Designing an antibody against an aminotransferase domain

The starting design is an antibody Fv that sits on a largely helical face of an aminotransferase class I/class II large domain-containing protein. HC and LC denote its heavy and light chains, each numbered sequentially. Plausible as they may seem, all structures and binding effects here are computed, not measured.

Target: MVPLPVQNAMVAALSDESHVQQQSARYQNRRSILMPALTKSGFTIKHSEAGLYIWCTRNEDCWQSVDWFAALGVLVTPGSFYGDPSFIRIALTARDEQIKSVAERISA

Starting design: VH: EVQLQQSGPVLVKPGASVKISCKASGYNSIINVSHWVRQSNGKSLEWIGRIFLNYDYTSYKHNFKDKASLTVDKSSSTAYMELHSLTSEDSAVYYCARQLFKYWGQGTTLTVSS VL: QAVVTQESALTTSPGETVTLTCRSSTGAITKNQSVNWVQEKPDHLFTGLIAGTSRRHPGVPARFSGSLIGDKAALTITGAQTEDEAIYFCALTIYGLGVFGGGTKLTVL

Here is the predicted structure of the unmutated complex.
């Protein structure tokens, strides 16, 4: 079954090859900033599908993870919506400065 | 400037239901969670539940699961708590809180008396 | 059921540093849990000070800080002021449910 984040990435139009390459590079950079911070906070990253999302777990109920991120001002998606109630989905669609800010708050 | 305005005090008989409102103004956050808390007669705060509007997800403390029902009207930025099958033990001041407990309503006094 | 325990009362003086603590019956409070600190001033005037264990809400004076000390969460007031006299509650999420401590009455003399 293809997760919803992968389906949304496939809807992105390919009307401009230069634009697609720039978008891919932005998501790769955001991932490289955020993944170390997540790992430091105890998350195990299982998938970073299509470059748009991070799928990870801290081996706790997903709503505990959601509440933890909410307390840091960050909205993440509970994995229970996808049948995996210990996982969360983190979107990489925010601006670079927001991603950096999130990484700092997670690592503190 | 954020303000949470709650509906006024309520006096009802045992067995009744009441609906308490909490209207937010000046509120601007991507995290849209309304918490409900009560304080009985000088006692500590008792968490009732929350509605996580972003996901239409509600959670309740176990002893309030059948007592309280939380809803939100997104267009008016108003959270509601309905309390059911009231007894005198439900007499308390009820508060809404938002933005990770930063902002609190003024409280709604509920008196359940025969 | 989970119980969150705080000192019932503490006394300090203007200019002094005071630390309030918050303990969970379910075990050590870790960085994986989120601790909120709430101030109640007279006439039930509630405001949040700290979220996410250590994140000061905008507008909260810098003298308030949140941390973990050993197995407990802590609220430290560095250079207490007379207007800091209040009741302070900690709140945490335990198994997806909110739990408030009993509150600490801080007196500033």
């Amino acid at each position: 079954m293809v997760p919803l984040p992968v389906q949304n990435a496939m809807v992105a139009a390919l009307s401009d090859e230069s634009h697609v390459q720039q978008q891919s590079a932005r998501y790769q950079n955001r991932r490289s900033i955020l993944m170390p911070a997540l790992t430091k906070s105890g998350f195990t990253i299982k998938h970073s599908e299509a470059g748009l999302y991070i799928w990870c777990t801290r081996n706790e109920d997903c709503w505990q993870s959601v509440d933890w991120f909410a307390a840091l001002g960050v909205l993440v998606t509970p994995g229970s919506f996808y049948g995996d109630p210990s996982f969360i989905r983190i979107a990489l669609t925010a601006r670079d400065e927001q991603i950096k800010s999130v990484a700092e708050r997670i690592s503190a | 400037e954020v303000q949470l305005q709650q509906s006024g005090p309520v006096l009802v008989k045992p067995g009744a239901s009441v609906k308490i409102s909490c209207k937010a103004s000046g509120y601007n956050s991507i995290i849209n969670v309304s918490h409900w808390v009560r304080q009985s007669n000088g006692k500590s705060l008792e968490w009732i539940g929350r509605i996580f509007l972003n996901y239409d997800y509600t959670s309740y403390k176990h002893n309030f699961k059948d007592k309280a029902s939380l809803t939100v009207d997104k267009s008016s930025s108003t959270a509601y708590m309905e309390l059911h099958s009231l007894t005198s033990e439900d007499s308390a001041v009820y508060y809404c809180a938002r933005q990770l407990f930063k902002y609190w309503g003024q409280g709604t006094t509920l008196t359940v008396s025969s | 059921q989970a119980v969150v325990t705080q000192e019932s009362a503490l006394t300090t003086s203007p200019g002094e540093t005071v630390t309030l603590t918050c303990r969970s019956s379910t075990g050590a409070i870790t960085k994986n849990q989120s601790v909120n600190w709430v101030q109640e001033k007279p006439d039930h005037l509630f405001t949040g000070l700290i979220a996410g264990t250590s994140r000061r809400h905008p507008g909260v004076p810098a003298r308030f800080s949140g941390s973990l000390i050993g197995d407990k969460a802590a609220l430290t007031i560095t250079g207490a002021q007379t207007e800091d006299e209040a009741i302070y509650f900690c709140a945490l999420t335990i198994y997806g449910l909110g739990v408030f401590g009993g509150g600490t009455k801080l007196t500033v003399l």

HC CDR-H2 lies across target Trp63, Val66, Ala70 and Leu75, and HC Arg50 forms a salt bridge with target Asp67. CDR-H3 rests on target Ala70 and Ala71, while the LC reaches target Arg58, Trp68 and Leu72. Each variant is built on the running best, initially this design.

HC Phe52, in CDR-H2, packs against target Val66, Ala70 and Leu75. If the running best acquires HC Phe52Tyr, which way would binding move?

Prediction: Downward, most likely. Tyrosine hydrogen-bonds to target Asp67 and packs on Trp63 and Val66, but leaves Ala70 and Leu75. In this setting, the new bond may not repay the cost of burying a hydroxyl.

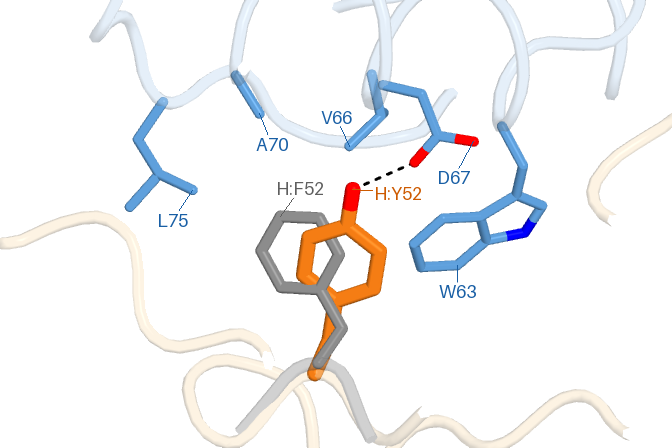
HC Phe52Tyr near target Trp63, Val66, Asp67, Ala70 and Leu75, with the old side chain gray, the new one orange and target residues blue. These views use one predicted model apiece and draw its polar contacts as dashes; the text goes by what most predictions agree on, which may be fewer bonds.

HC Tyr55, in CDR-H2, packs on target Trp63, Leu75, Pro78 and Phe81 and hydrogen-bonds to the Val76 backbone. LC Arg55, in CDR-L2, bonds to the target Ala71 backbone and touches Leu72, close to the like-charged Arg105. Does HC Tyr55Phe/LC Arg55Tyr improve binding over the running best?

Prediction: No, binding declines sharply, and the complex cannot be modelled reliably. Both mutations remove a group that bonded to target backbone, but this pairing cannot tell us which matters.

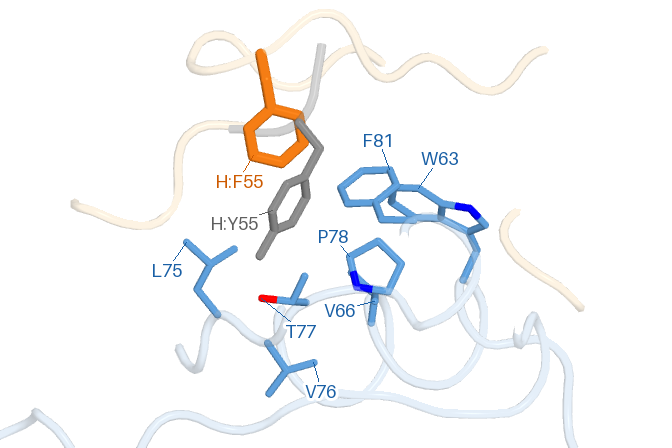
HC Tyr55Phe overlaid on the earlier pose, near target Trp63, Leu75, Val76, Pro78 and Phe81.

LC Asn32, in CDR-L1, packs on target Arg58 and bonds to it through both backbone and side chain. With LC Arg55 still beside target Ala71 and Leu72, is LC Asn32Ser/Arg55Tyr an upgrade for binding?

Prediction: No, it's a downgrade. Serine keeps the packing and backbone bond but loses the side-chain bond. Tyrosine lies against target Leu72 and Arg105, removing the repulsion along with the bond to Ala71. The lost bonds may outweigh that relief here.

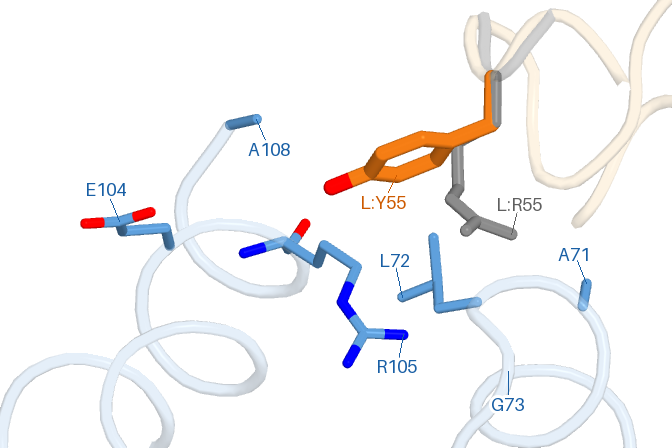
LC Arg55Tyr near target Ala71, Leu72 and Arg105.

Suppose the running best acquires LC Arg55Tyr alone, replacing the arginine that bonds to target Ala71 and touches Leu72. Where would binding go?

Prediction: Far downward, most likely, with no dependable pose. The starting design may rely on the arginine's backbone bond. The contacts do not explain why the drop is milder alongside LC Asn32Ser.

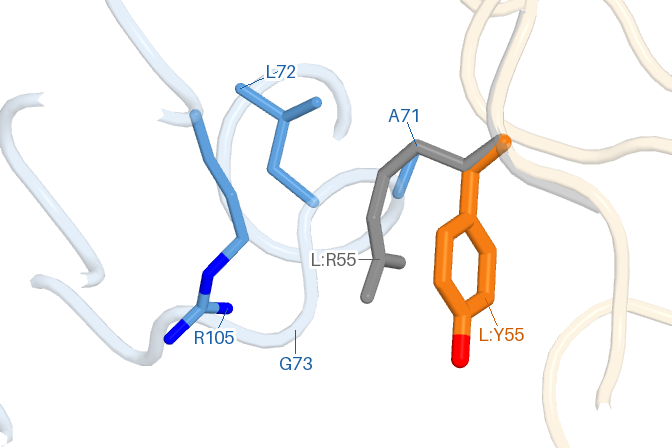
LC Arg55Tyr overlaid on the earlier pose, near target Ala71, Leu72, Gly73 and Arg105.

HC Tyr57, in CDR-H2, packs on target Trp63, while LC Ser34, in CDR-L1, only grazes target Trp68 and Ala71. Compared with the running best, does HC Tyr57His/LC Ser34Asn bind better?

Prediction: Yes, binding improves, and this becomes the running best. Histidine keeps the packing on target Trp63 and adds a hydrogen bond. The longer asparagine packs on target Trp68 and Ala71 and bonds to Trp68's backbone and side chain. Elsewhere, LC Lys31 gains bonds to target Ser41 and the Ile106 backbone, while LC Asn32 stops packing on target Arg58 and LC Arg55 loses its bond to target Ala71. Better polar pairing with the tryptophans probably helps, though neither mutation can be credited alone.

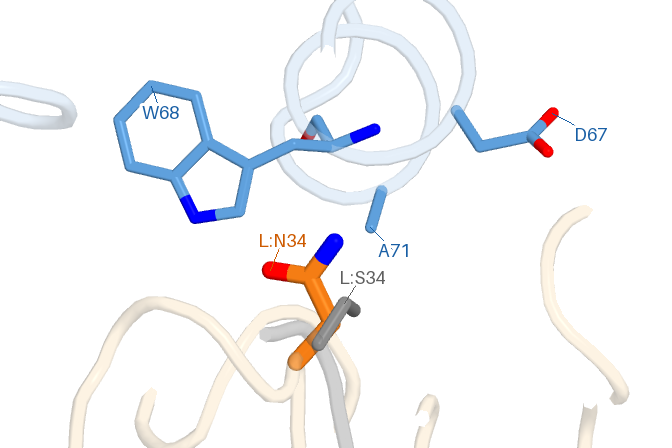
LC Ser34Asn near target Asp67, Trp68 and Ala71.

HC Leu100, in CDR-H3, now packs only on target Ala71. Is HC Leu100Thr an upgrade over the running best?

Prediction: Yes, it's an upgrade, and it is carried forward. Threonine still packs on target Ala71, while LC Lys31 gains a bond to the target Ala108 backbone and LC Asn32 packs on target Arg58 again. A smaller side chain against this alanine may let the neighboring light chain settle better.

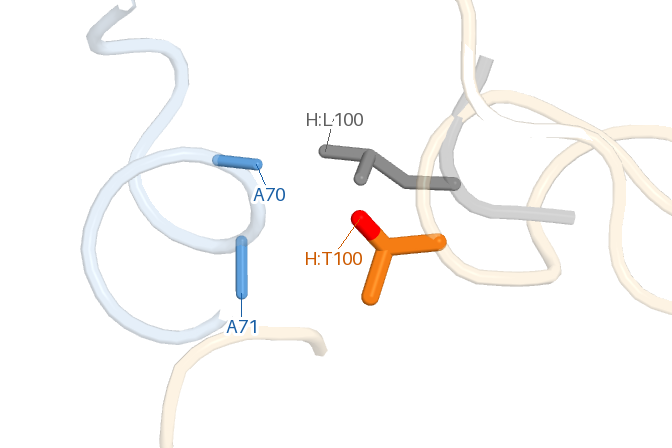
HC Leu100Thr beside target Ala70 and Ala71.

LC Asn34 packs on target Trp68 and Ala71, bonding to the Trp68 side chain and the backbones of Asp67 and Trp68. Which way would LC Asn34Asp move binding?

Prediction: Downward, most likely. The pose shifts, and aspartate forms a salt bridge with target Arg58 and a bond to Gln64, still touching Trp68 but close to the negative Glu60. HC His35 gains a bond to target Asp67, HC Phe52 slides from target Ala70 and Leu75 toward Trp63 and Asp67, and LC Lys31 loses its bond to target Trp68. Aspartate cannot donate hydrogen bonds to backbone carbonyls as asparagine can, which probably undoes the fit.

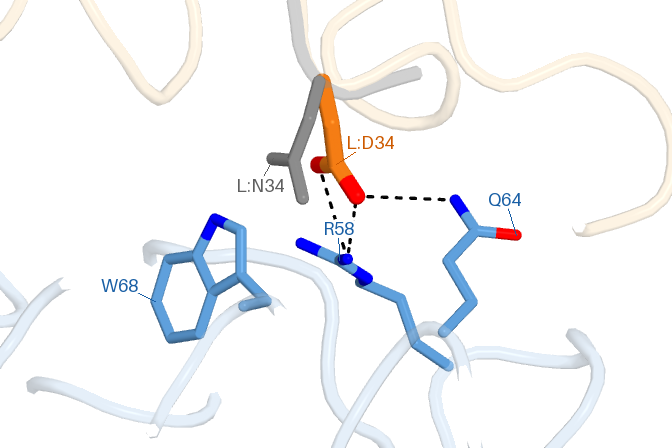
LC Asn34Asp near target Arg58, Gln64 and Trp68, with the old binder overlaid on the new pose.

HC Ile31, in CDR-H1, covers target Ala70, Gly73, Val74 and Leu75. HC Arg50 pairs with target Asp67, and HC Tyr55 sits between target Trp63, Leu75, Pro78 and Phe81. Does HC Ile31Ala/Arg50Gln/Tyr55Asn improve on the running best?

Prediction: No, binding declines steeply, and the antibody docks differently. Alanine just brushes target Gln64, glutamine bonds to the target Ala71 backbone, and asparagine finds no lasting contact. Removing two hydrophobic anchors and a salt bridge together probably leaves too little to hold the original pose.

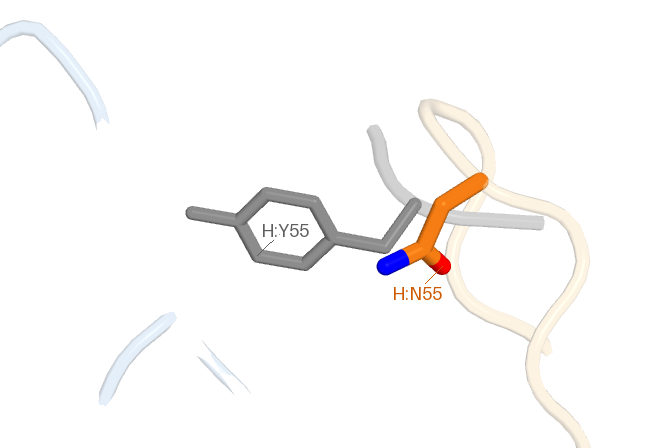
HC Tyr55Asn, with the old binder overlaid on the new pose and no target residue near enough to draw.

HC Ile31 lies on target Ala70 and Gly73 through Leu75, and LC Asn32 packs on and bonds to target Arg58. Is HC Ile31Val/LC Asn32Ser an upgrade?

Prediction: Yes, it's an upgrade, and both mutations join the running best. Valine covers the same patch with one carbon fewer, while serine only skims target Arg58 and Trp68. A compact branched side chain seems sufficient for that shallow patch, but the contacts do not explain the gain.

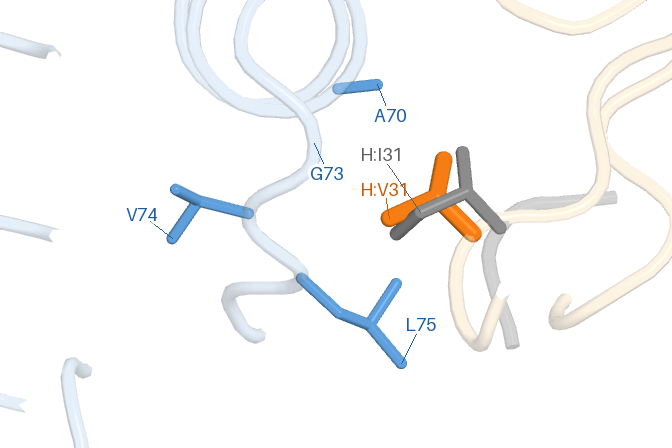
HC Ile31Val against target Ala70, Gly73, Val74 and Leu75.

HC Tyr55 still packs among target Trp63, Leu75, Pro78 and Phe81 and bonds to Val76, whereas LC Thr93, in CDR-L3, has no regular target contact. If the running best acquires HC Tyr55Phe/LC Thr93Arg, where would binding move?

Prediction: Probably nowhere; it stays about flat, and the running best stands. Phenylalanine keeps the ring packing without the backbone bond, and arginine adds a salt bridge to target Asp67. The two effects may cancel, or both may be small.

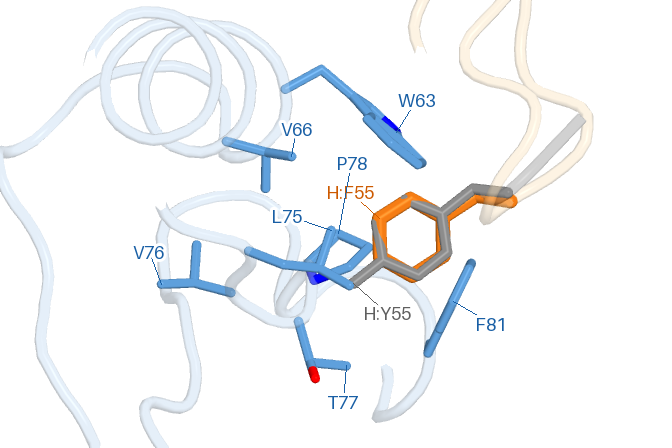
HC Tyr55Phe near target Trp63, Leu75, Val76, Pro78 and Phe81.

HC Phe52 packs on target Val66, Ala70 and Leu75, and LC Ser54, in CDR-L2, lightly touches target Ala108. Does HC Phe52Met/LC Ser54Gly have improved binding?

Prediction: No, binding is on a par, so neither is kept. Methionine retains only target Val66, and glycine makes no sustained contact. The lost packing costs surprisingly little, suggesting that HC position 52 does not strictly need a ring.

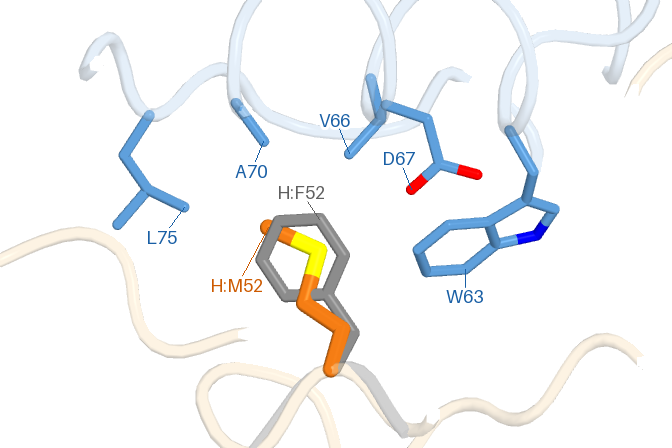
HC Phe52Met near target Trp63, Val66, Asp67, Ala70 and Leu75.

HC Tyr55 occupies its hydrophobic site by target Pro78 and Phe81, LC Asn34 bonds to target Trp68, and LC Ser54 grazes target Ala108. Is HC Tyr55Lys/LC Asn34Ser/LC Ser54Tyr an upgrade?

Prediction: No, it's a large downgrade, and no trustworthy pose emerges. Lysine plausibly suits the hydrophobic site poorly, serine reverses an earlier lengthening, and tyrosine adds bulk. Their separate costs are unknown.

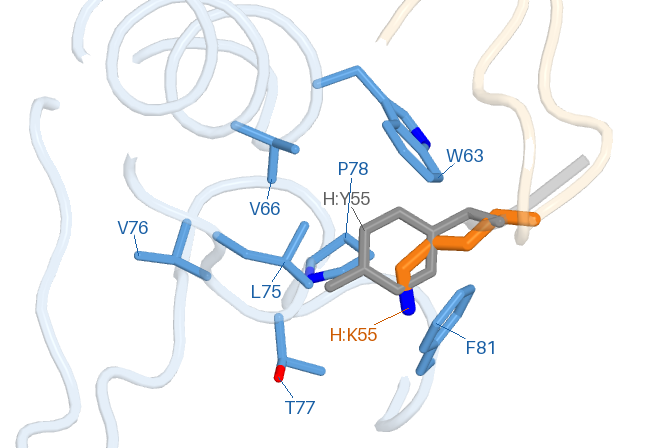
HC Tyr55Lys overlaid on the earlier pose, near target Trp63, Leu75, Val76, Pro78 and Phe81.

HC Phe52 rests on target Val66, Ala70 and Leu75. LC Arg55 now packs on target Leu72 and the like-charged Arg105, and LC Gly98, in CDR-L3, makes no steady contact. Which way would HC Phe52Tyr/LC Arg55Tyr/LC Gly98Phe move binding?

Prediction: Upward, most likely, and all three are carried forward. HC Tyr52 bonds to target Asp67 and packs on Trp63 and Val66, this time keeping Ala70. LC Tyr55 covers target Leu72 and Arg105 without repulsion, and LC Phe98 has no regular target contact. HC Gln99, LC Lys31 and LC Ser32 gain packing on target Gly73, Trp68 and Arg58 respectively, while backbone bonds to target Ala108 and Trp68 are lost.

Each tyrosine mutation lowered predicted binding alone in the starting design, so context appears to matter. LC Arg55 had already lost its bond to target Ala71, perhaps making it cheaper to replace. An indirect effect of LC Phe98 is also possible.

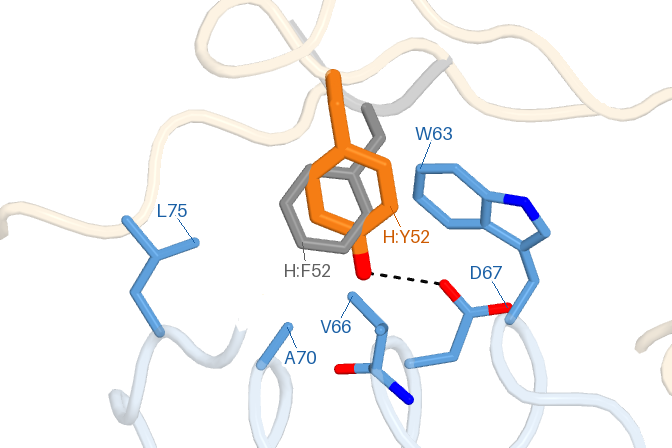
HC Phe52Tyr near target Trp63, Val66, Asp67, Ala70 and Leu75.

LC Ala51, a framework residue, packs on target Ala71. Compared with the running best, does LC Ala51Leu improve binding?

Prediction: No, binding declines greatly. Leucine reaches target Leu72 as well, and contacts are gained elsewhere with target Asp67 and Ala108. However, HC His57 loses its bond to target Trp63, and HC Gln99 and LC Lys31 lose their packing on target Gly73 and Trp68. The extra bulk probably wedges a close-fitting interface apart.

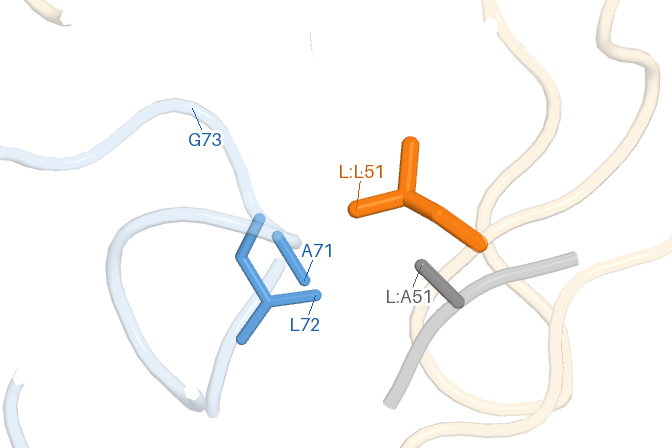
LC Ala51Leu near target Ala71, Leu72 and Gly73.

LC Ser32 packs on target Arg58 and bonds through its backbone to target Gln64. LC Gly52, in CDR-L2, just meets target Trp68 and Leu72. Is LC Ser32Ala/Gly52Tyr an upgrade?

Prediction: No, it's a severe downgrade, with no credible pose. A large ring in place of glycine may crowd the target helix, although the loss of serine's hydroxyl could contribute.

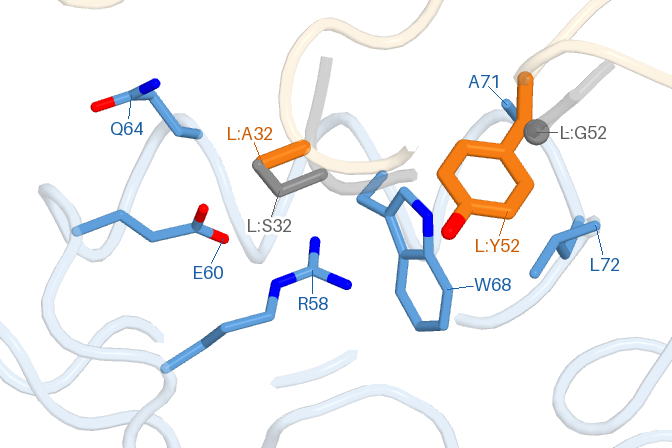
LC Ser32Ala/Gly52Tyr near target Arg58, Glu60, Gln64, Trp68, Ala71 and Leu72.

The overall best design carries HC Ile31Val/Phe52Tyr/Tyr57His/Leu100Thr and LC Asn32Ser/Ser34Asn/Arg55Tyr/Gly98Phe. It is predicted to bind far better than the start, with a confidently modelled interface.

Final design: VH: EVQLQQSGPVLVKPGASVKISCKASGYNSIVNVSHWVRQSNGKSLEWIGRIYLNYDHTSYKHNFKDKASLTVDKSSSTAYMELHSLTSEDSAVYYCARQTFKYWGQGTTLTVSS VL: QAVVTQESALTTSPGETVTLTCRSSTGAITKSQNVNWVQEKPDHLFTGLIAGTSYRHPGVPARFSGSLIGDKAALTITGAQTEDEAIYFCALTIYGLFVFGGGTKLTVL

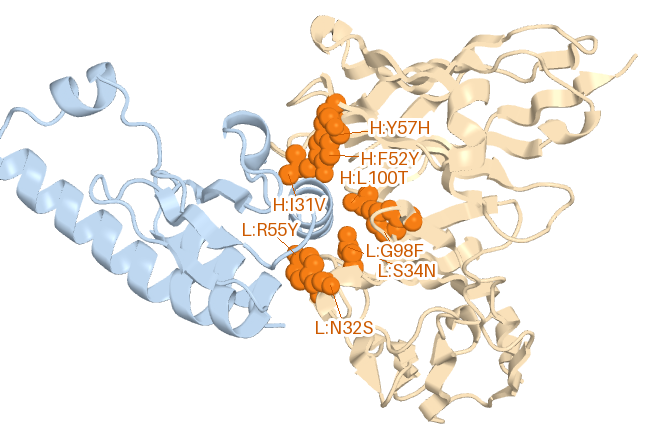
The whole final complex, with the target pale blue, the binder pale orange and side chains that differ from the start as orange spheres.

What does this target want from a binder? The predictions favor an aromatic ring at HC 55 against target Trp63, Leu75, Pro78 and Phe81, and a compact hydrophobe at HC 31 over target Ala70 and Gly73 through Leu75. The best design meets target Asp67 with HC Arg50 and Tyr52, and target Trp63 with HC His57. Around target Trp68, the predictions favor a neutral hydrogen-bond donor at LC 34, supported by LC Lys31 and Ser32. Opposite target Ala71 they favor small residues: alanine at LC 51, and threonine at HC 100, which also bonds to that backbone in the final model.

They argue against bulk at LC 51 and probably LC 52, a negative charge at LC 34, and stripping the heavy chain's anchors together. Tyrosines at HC 52 and LC 55 are favored only in combination with the other mutations, so neither should be assumed to help alone.